Designing a minibinder against a Ycf48/Hcf136-like protein

The target is the photosynthesis system II assembly factor Ycf48/Hcf136-like domain-containing protein from Hydrocarboniphaga effusa: MSVIERGVRAACITLGIAGLMSAAYANTPAATPPTGAAPVANTPAPASSSNNPVVLQGTAHQALFSVAFDGDRGVAVGAMGELLESSDGGKSWKATAKGITPLSLLGVGLQGAHRIAVGQQGLILRSEGDAAWSKVESGSEQRLLAVSVNQAGLAASVGSFGAILVSENGGASWQPVVVDWTRYLEEPVDPHLYDVAVSDGGVITIAGEYGLILRSADHGKTWVSVHRGEASIFDIAMRPDGVGYAVGQNGLVMTSSDGGNTWRDLPTGSEAVLLGVWSAPDGRVIVAGMRETLESRDAGATWKRRTDGDFGTAWYSSIAAPASGGVVLVGHTGRIIRIDS

The starting binder has 93 residues: MATADEFIEAAEELAFLVFGSRNEFFEAREVFEEYPDDLELAAEIFIEALKKNKEKLKKDKEALEILRELGDYYESDEKIKKLIEELVEEIGE

Predicted structure:
């Protein structure tokens, strides 16, 4: 197996169907190594439209997968090493890690001075304080799909095939966490883990395939299963007051009022794929996904489908809100929108 | 000139329909990101991977519709058109 085939294998072998694709690659040149060429620049939204919530529009090659805020400082990450920062509560964004990696970034977590982004091939980027983003060794080659960090610097990242990494120093170094998945699943598989939340009290909550939600209070040494179901969970949002929401496959929406210890379904009337969720203490909840965005003003008791603008046709992957107000959604065409209440 | 954007969107949607997982969504996108200047090669890789999972495709009516629409969109690209037509024939529609 040549070095070229190994590079191609990294992109293709992780597909559930990769065996046939590897054979197709046997006589095909491997992908050109990352060139360091910058992605096409994002286009700012037209300033003249007061009713247009679009802040930034990119292309499908500049898809954005995750957004987070700490106060009014925001980071959005996506395809081909895209990393955008805002210092004005999401009203404007600029690229700040140009050329650091061609690999896609799939998750971002911010708390205090700790800023961590994760992605393909075990990639971790870290920025502490006002430092420039830099690569950190993860010890994993798995796709990392999400990351969370608390104020004290306890961080966790999760990804494909049951990958779990924990850091106790703000993401400066990482240790793998190995779980015996046969304790939690009937199938002999390592489930994909799609999201993670680390509370200020140091509780790590992870969610993924098979409706799994596991919690650890000892930094990943032991885990308690608090939920299992048929639909995969793609996103969880936990508030410090103990209220949480989870969304996923087949229109799944769930809520917790006890810090993630127990979960109950919230019927929405939708069967769409839901990819992101955000909630506020006043009872506002927004969920978004593939051509579907739903909003509640009563903590999920009732829901209204958003059909204004592009909500009926766009894919929104992640939702976060700055402290100064507004709610930011990021999407698969490199689109950033900012909506008010 | 046909761009990759429509194929990338279709491939990502098909990954959800075939596998029902966000991991495969990212895997599908990564095929097209690895070959940003060679859509025909990326399409061949992805379509051949779908053929391995054709029994799942047969069970999903929306997947077949997406493939037909994709073939219509790329009808001026004979290689991509042929790849899609072969897959549609293999899944029985």
């Amino acid at each position: 197996m040549s070095v070229i085939e190994r590079g191609v294998r990294a992109a293709c072998i992780t597909l559930g169907i990769a065996g046939l694709m590897s054979a197709a690659y046997a006589n095909t040149p491997a992908a050109t190594p990352p060139t360091g060429a910058a992605p096409v620049a994002n286009t700012p939204a037209p300033a003249s439209s007061s009713n247009n919530p679009v802040v930034l529009q990119g292309t499908a090659h500049q898809a954005l997968f995750s957004v987070a805020f700490d106060g009014d400082r925001g980071v959005a990450v996506g395809a081909m090493g895209e990393l955008l920062e805002s210092s004005d509560g999401g009203k404007s964004w600029k690229a700040t890690a140009k050329g650091i990696t061609p690999l896609s970034l799939l998750g971002v977590g911010l708390q205090g001075a700790h800023r961590i982004a994760v992605g393909q091939q075990g990639l971790i980027l870290r920025s502490e304080g006002d430092a420039a983003w830099s690569k950190v060794e993860s010890g994993s080659e798995q796709r990392l799909l999400a990351v969370s960090v608390n104020q004290a610097g306890l961080a966790a990242s999760v990804g494909s095939f049951g990958a779990i990494l924990v850091s106790e120093n703000g993401g400066a170094s990482w240790q793998p966490v190995v779980v015996d998945w046969t304790r939690y699943l009937e199938e002999p598989v390592d489930p994909h883990l799609y999201d993670v939340a680390v509370s200020d009290g140091g509780v790590i909550t992870i969610a993924g395939e098979y409706g799994l939600i596991l919690r650890s209070a000892d930094h990943g040494k032991t885990w308690v299963s608090v939920h299992r179901g048929e639909a995969s969970i793609f996103d969880i949002a936990m508030r410090p007051d103990g209220v949480g929401y989870a969304v996923g496959q087949n229109g799944l929406v769930m809520t917790s009022s006890d810090g993630g210890n127990t979960w109950r379904d919230l019927p929405t009337g939708s069967e769409a794929v839901l990819l992101g969720v955000w909630s506020a203490p006043d009872g506002r909840v927004i969920v978004a996904g593939m051509r579907e965005t739903l909003e509640s003003r009563d903590a999920g008791a009732t829901w209204k489908r958003r059909t204004d603008g592009d909500f009926g046709t766009a894919w929104y992957s992640s939702i976060a809100a700055p402290a100064s107000g507004g709610v930011v959604l990021v999407g698969h065409t490199g689109r950033i929108i900012r909506i008010d209440s | 000139m046909a761009t990759a954007d429509e194929f990338i969107e279709a491939a990502e949607e098909l990954a959800f329909l075939v596998f029902g997982s966000r991991n495969e969504f990212f895997e599908a996108r990564e095929v097209f990101e690895e070959y940003p200047d060679d859509l025909e090669l990326a399409a061949e890789i992805f379509i051949e991977a779908l053929k391995k999972n054709k029994e799942k495709l047969k069970k999903d009516k929306e997947a077949l519709e997406i493939l037909r629409e994709l073939g219509d969109y790329y009808e001026s690209d004979e290689k991509i058109k042929k790849l899609i037509e072969e897959l549609v024939e293999e899944i029985g529609e």

All structures and binding effects here come from computation, not from experiment.

The site combines hydrophobic side chains, including target F65, Y194, F234 and W315, with the positive charges of target R143 and R291. The starting binder meets it mainly through helices 1 and 2, while helix 3 lies against the target's N-terminal segment. Each step makes a mutation in the parent sequence, meaning the best binder so far.

Step 1. Is the binder predicted to be worse after R22L than the starting sequence is?

Result: No, it is predicted to bind better, and R22L is carried forward. In helix 2, the arginine lies against target Y194, F234 and L275. Leucine keeps those contacts and the backbone hydrogen bond to target Y194, giving up a hydrogen bond to the backbone of target F234. This largely hydrophobic patch probably accepts a nonpolar side chain more readily than a charge.

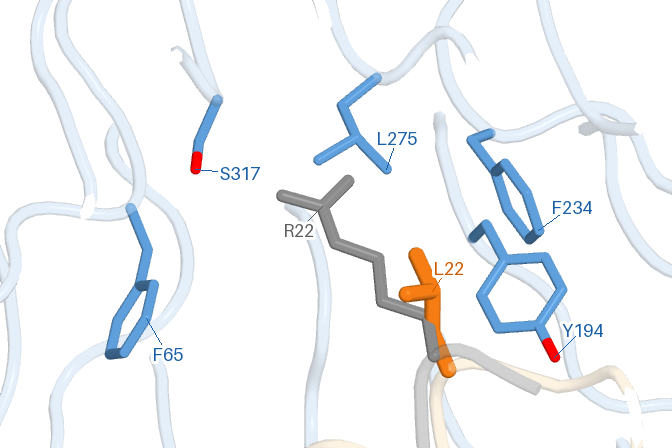
R22L, with the old side chain in gray, the new one in orange, and target residues including Y194, F234 and L275 in blue. Here and below, any dashes link polar atoms that lie close in one sampled model; the text follows the consensus of the predictions, so the two can differ.

Step 2. Should we expect E27R to boost binding?

Result: No, expect a decline. In the parent sequence, this helix 2 glutamate rests against the target's N-terminal segment and hydrogen-bonds to the backbone of target C12 and I13. Arginine loses those contacts and sits near target R143 as the binder shifts. Both the lost contacts and repulsion between positive charges may contribute.

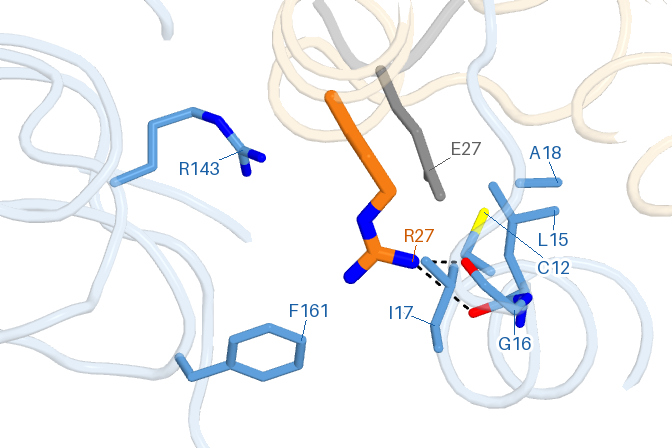
E27R with target C12, L15, I17 and R143.

Step 3. Which is modelled to bind more tightly, the E27F variant or the parent sequence?

Result: The parent sequence has the better prediction. The binder moves, and the phenylalanine only grazes target R143. Since a neutral replacement also does worse, losing the glutamate's contacts seems costly even without an added positive charge.

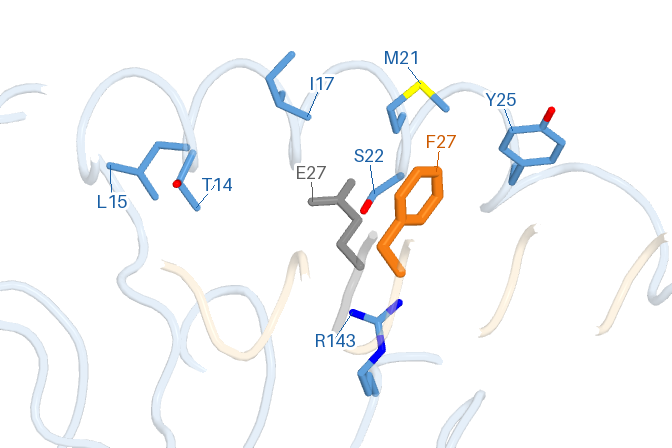
E27F with target L15, I17, Y25 and R143.

Step 4. Is E33A predicted to favour binding or disfavour it?

Result: It is predicted to disfavour it. Binder E33, in helix 2, touches target M80 and hydrogen-bonds to target S104. Alanine still reaches the methionine but cannot make that bond, and binder E30 also loses its hydrogen bond to target Q120. These polar losses plausibly explain the decline.

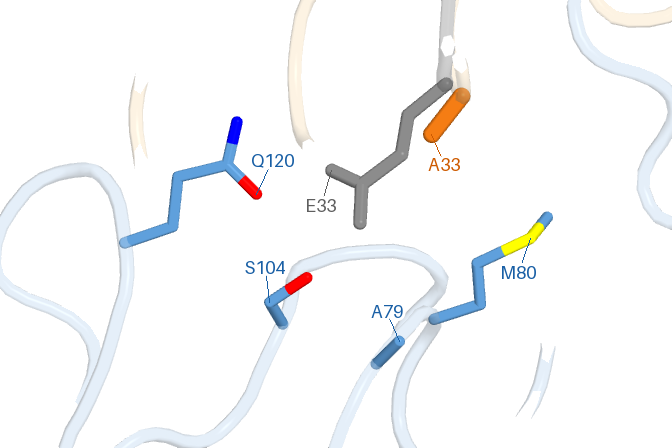
E33A with target M80, S104 and Q120.

Step 5. Is the binder expected to be worse after F16K than the parent sequence is?

Result: Yes, it is expected to bind far worse. The phenylalanine in helix 1 sits against target F234 and V273. With lysine, the binder cannot be placed reliably, so its contacts are unknown. A likely cause is the cost of bringing a charge onto a hydrophobic surface.

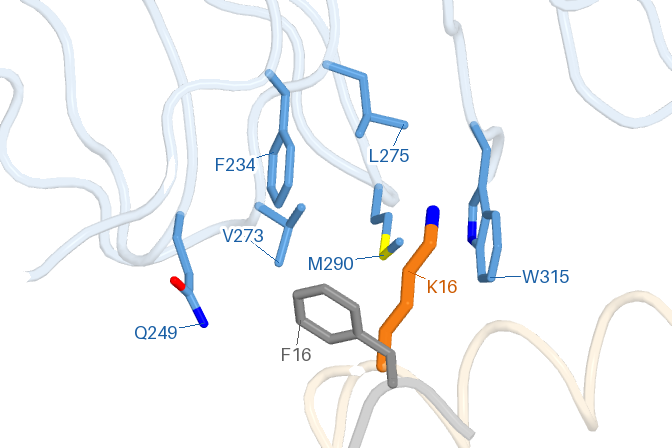
F16K laid onto the parent's pose, with target F234, V273, L275 and M290.

Step 6. Should we expect R29H to strengthen binding?

Result: No, expect a steep decline. Binder R29, in helix 2, lies along target F65 and hydrogen-bonds to the backbone of target A60. The variant has no dependable binding arrangement. Histidine is shorter and mostly neutral, so it may be unable to reach both partners.

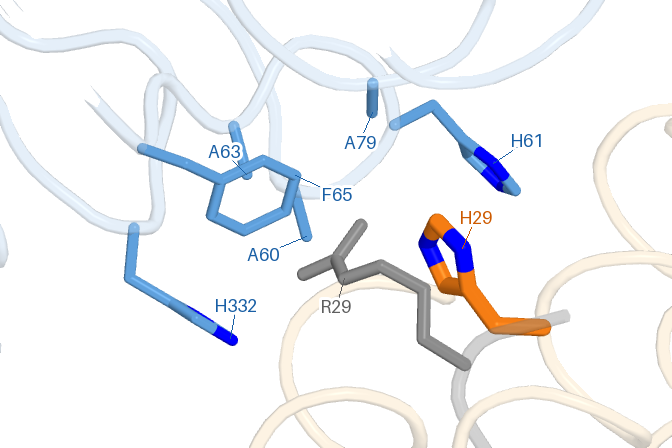
R29H laid onto the parent's pose, with target A60, H61 and F65.

Step 7. Compare the L41M variant with the parent sequence: which has the tighter predicted binding?

Result: The prediction prefers the parent sequence. The leucine in helix 3 only brushes target T28, and methionine makes no lasting target contact. The binder shifts, with E9 leaving target H332 and F19 and E24 leaving target L15, though other contacts form. The contacts at position 41 itself explain little.

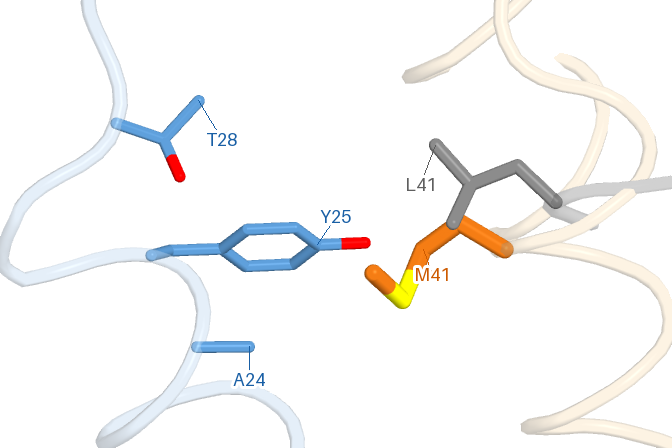
L41M with target A24, Y25 and T28.

Step 8. Does E33Q favour or disfavour modelled binding?

Result: It is modelled to disfavour it. Glutamine retains both the contact with target M80 and the hydrogen bond to target S104, although the binder moves. That bond alone is therefore not enough. Taken with E33A, this suggests that the negative charge matters, even though the glutamate shows no salt bridge.

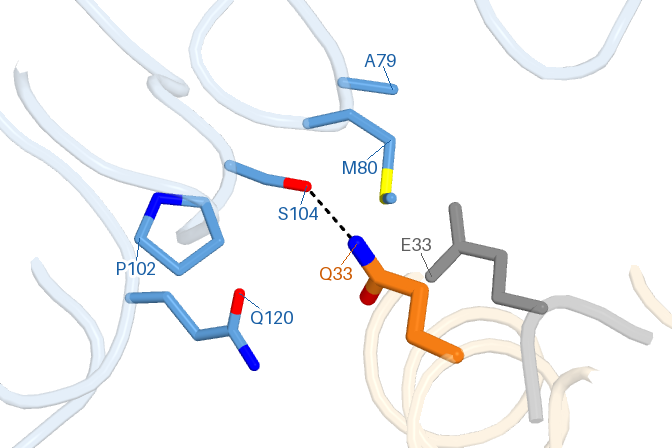
E33Q with target M80, P102 and S104.

Step 9. Is the binder predicted to be worse after E33K than the parent sequence is?

Result: Yes, its predicted binding is much worse. No trustworthy complex emerges, so the fate of the contacts with target M80 and S104 is unclear. Removing the charge at binder position 33 hurts and reversing it hurts more, which fits a preference for an acidic residue.

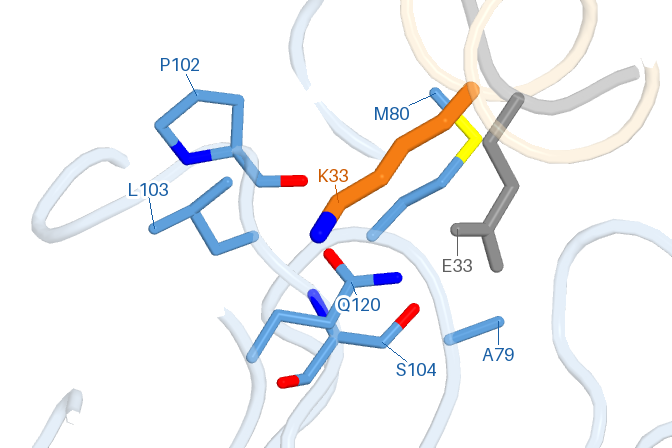
E33K laid onto the parent's pose, with target M80, S104 and Q120.

Step 10. Should we expect a boost in binding from A42S?

Result: No, expect essentially no change, and the parent sequence stays. Neither alanine nor serine holds a contact with the target from this helix 3 position. Some hydrogen bonds rearrange elsewhere, with binder E30 trading target Q120 for Q121, to no apparent net effect.

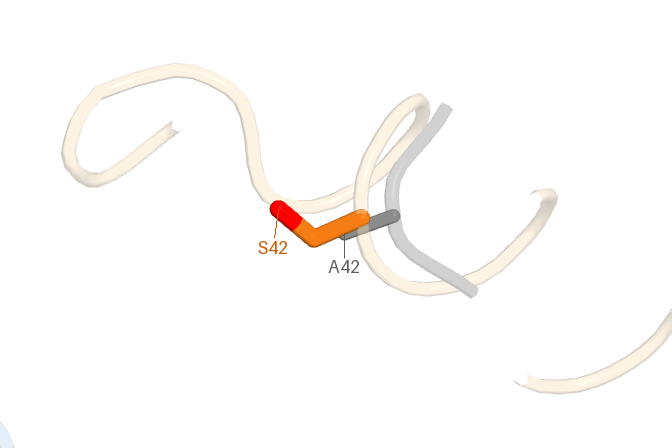
A42S, with no target residue near enough to be drawn.

Step 11. Which is expected to bind more tightly, the E30S variant or the parent sequence?

Result: The parent sequence is expected to. Binder E30, in helix 2, forms a salt bridge with target R143 and a hydrogen bond with target Q120. Short, neutral serine scarcely reaches either, and the binder shifts. Glutamate probably supplies both the length and the charge that this spot needs.

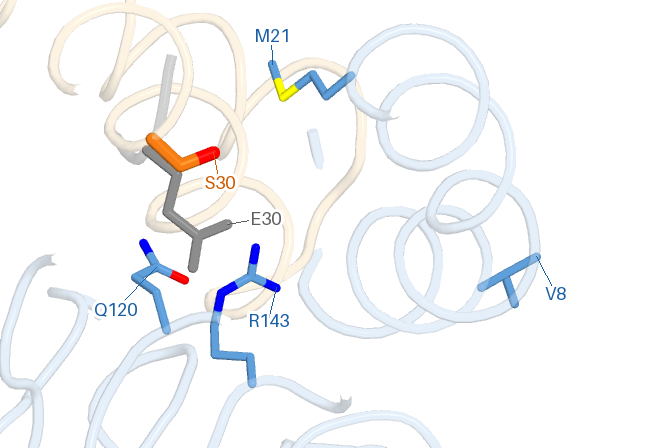
E30S with target Q120 and R143.

Step 12. Is F16L computed to favour binding or disfavour it?

Result: It is computed to favour it, and F16L joins R22L in the parent sequence. Leucine keeps the phenylalanine's contacts with target F234 and V273 and adds target L275 and M290. The binder repositions, and its G20 backbone gains a hydrogen bond to target S232. The smaller hydrophobic side chain may let helix 1 settle more snugly. The added packing is unlikely to be the whole reason, since phenylalanine reaches the same residues in step 3.

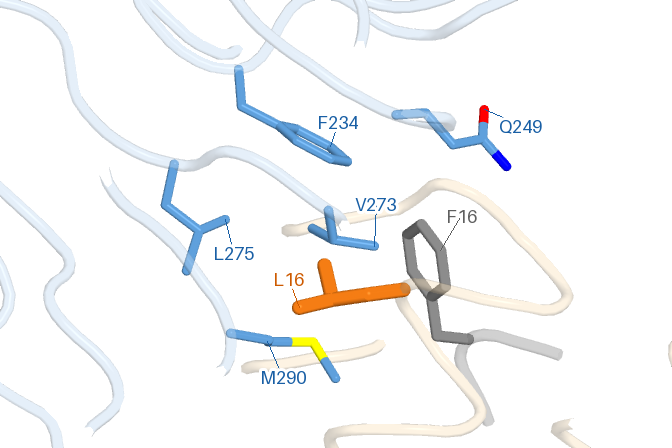
F16L with target F234, V273, L275 and M290.

Step 13. Is the binder predicted to be worse after E27F than this new parent sequence is?

Result: No, predicted binding is about the same, and the mutation is not kept. Binder E27 now only skims target I17 and R143, while phenylalanine, in a shifted pose, rests on target G16, I17 and Y25. Unlike in step 3, the glutamate has no hydrogen bonds to the target to lose, which may be why the same mutation is now tolerated.

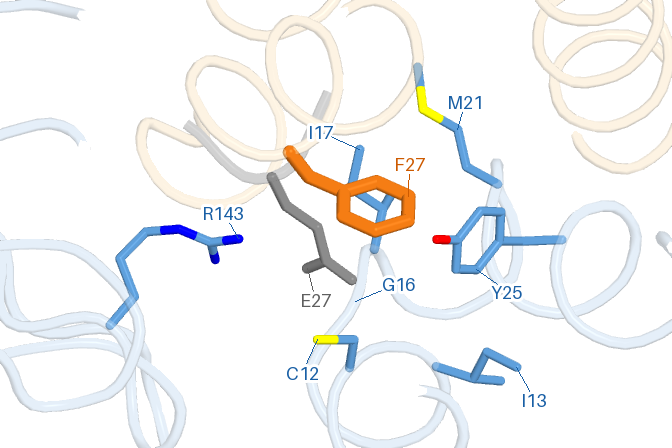
E27F with target G16, I17, Y25 and R143.

Step 14. Should we expect D38V to boost binding?

Result: No, expect a large decline. Binder D38 lies in the loop between helices 2 and 3 and has no persistent target contact, yet the valine variant cannot be positioned with any certainty. Contacts do not explain this. Aspartate often stabilises turns and helix starts, so valine might disturb the binder's own shape.

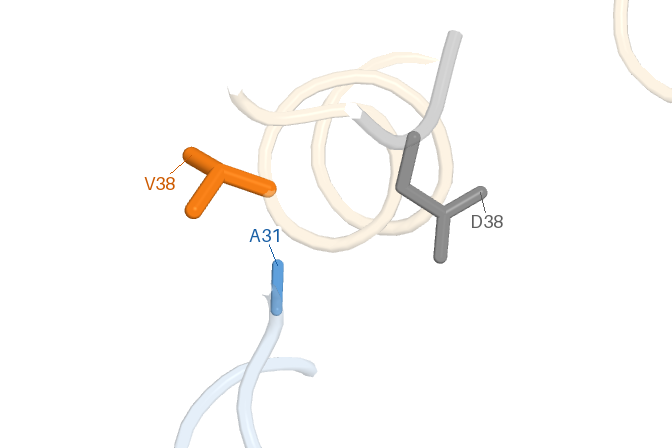
D38V laid onto the parent's pose, with target A31.

Step 15. Compare the F46K variant with the parent sequence: which is modelled to bind more tightly?

Result: The F46K variant has the better prediction, and the mutation is kept. Neither residue at this helix 3 position stays in touch with the target, so direct contacts do not account for the gain. The pose changes, suggesting an indirect effect on how the helices sit.

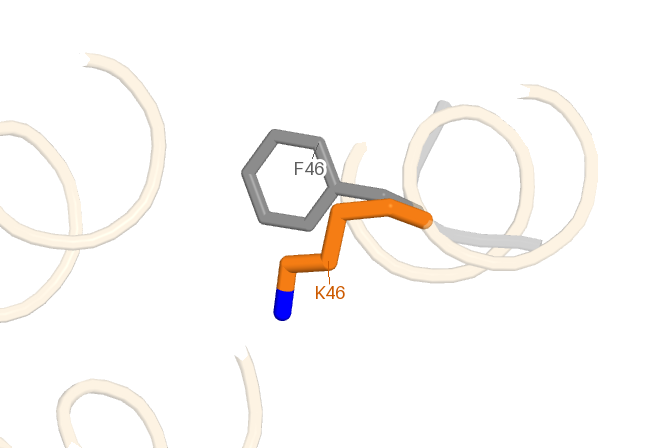
F46K, with the old binder laid onto the new pose and no target residue near enough to be drawn.

The best design carries R22L, F16L and F46K. Its interface is modelled with confidence, and it is predicted to bind far better than the start.

Final sequence: MATADEFIEAAEELALLVFGSLNEFFEAREVFEEYPDDLELAAEIKIEALKKNKEKLKKDKEALEILRELGDYYESDEKIKKLIEELVEEIGE

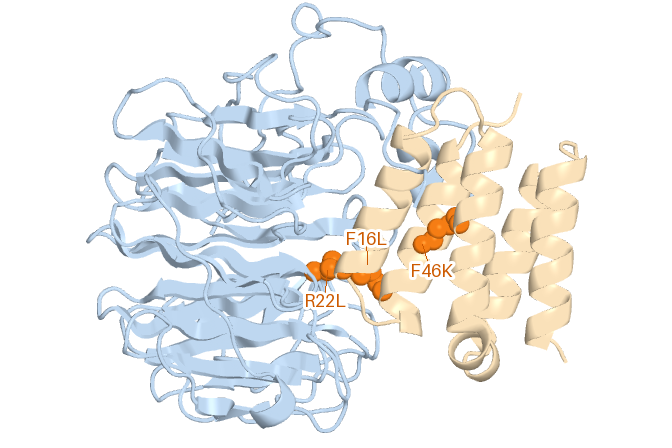
The whole final complex, with the target in pale blue, the binder in pale orange and the side chains that differ from the start as orange spheres.

What does this target want from a binder? The predictions favour a hydrophobic centre with polar and acidic partners around it. Leucine suits binder positions 16 and 22, the former against target F234, V273, L275 and M290, the latter against target Y194 and F234. Glutamate suits position 30, where it engages target Q120 and R143.

Other binder residues share the final interface but are untested by mutation. Aromatic F25 meets target W315 and H332, and F26 meets target F65, L106, R143 and L145. Binder N23 hydrogen-bonds to target R143, S160 and H192, while binder E9 and E13 pair with target R291.

The predictions also favour keeping binder R29, E33, D38 and L41, although none is among the final design's direct contacts, and they favour lysine at position 46, away from the target. They argue most strongly against lysine at binder position 16 or 33, histidine at 29 and valine at 38, and also against serine at 30 or an arginine at 27 beside target R143.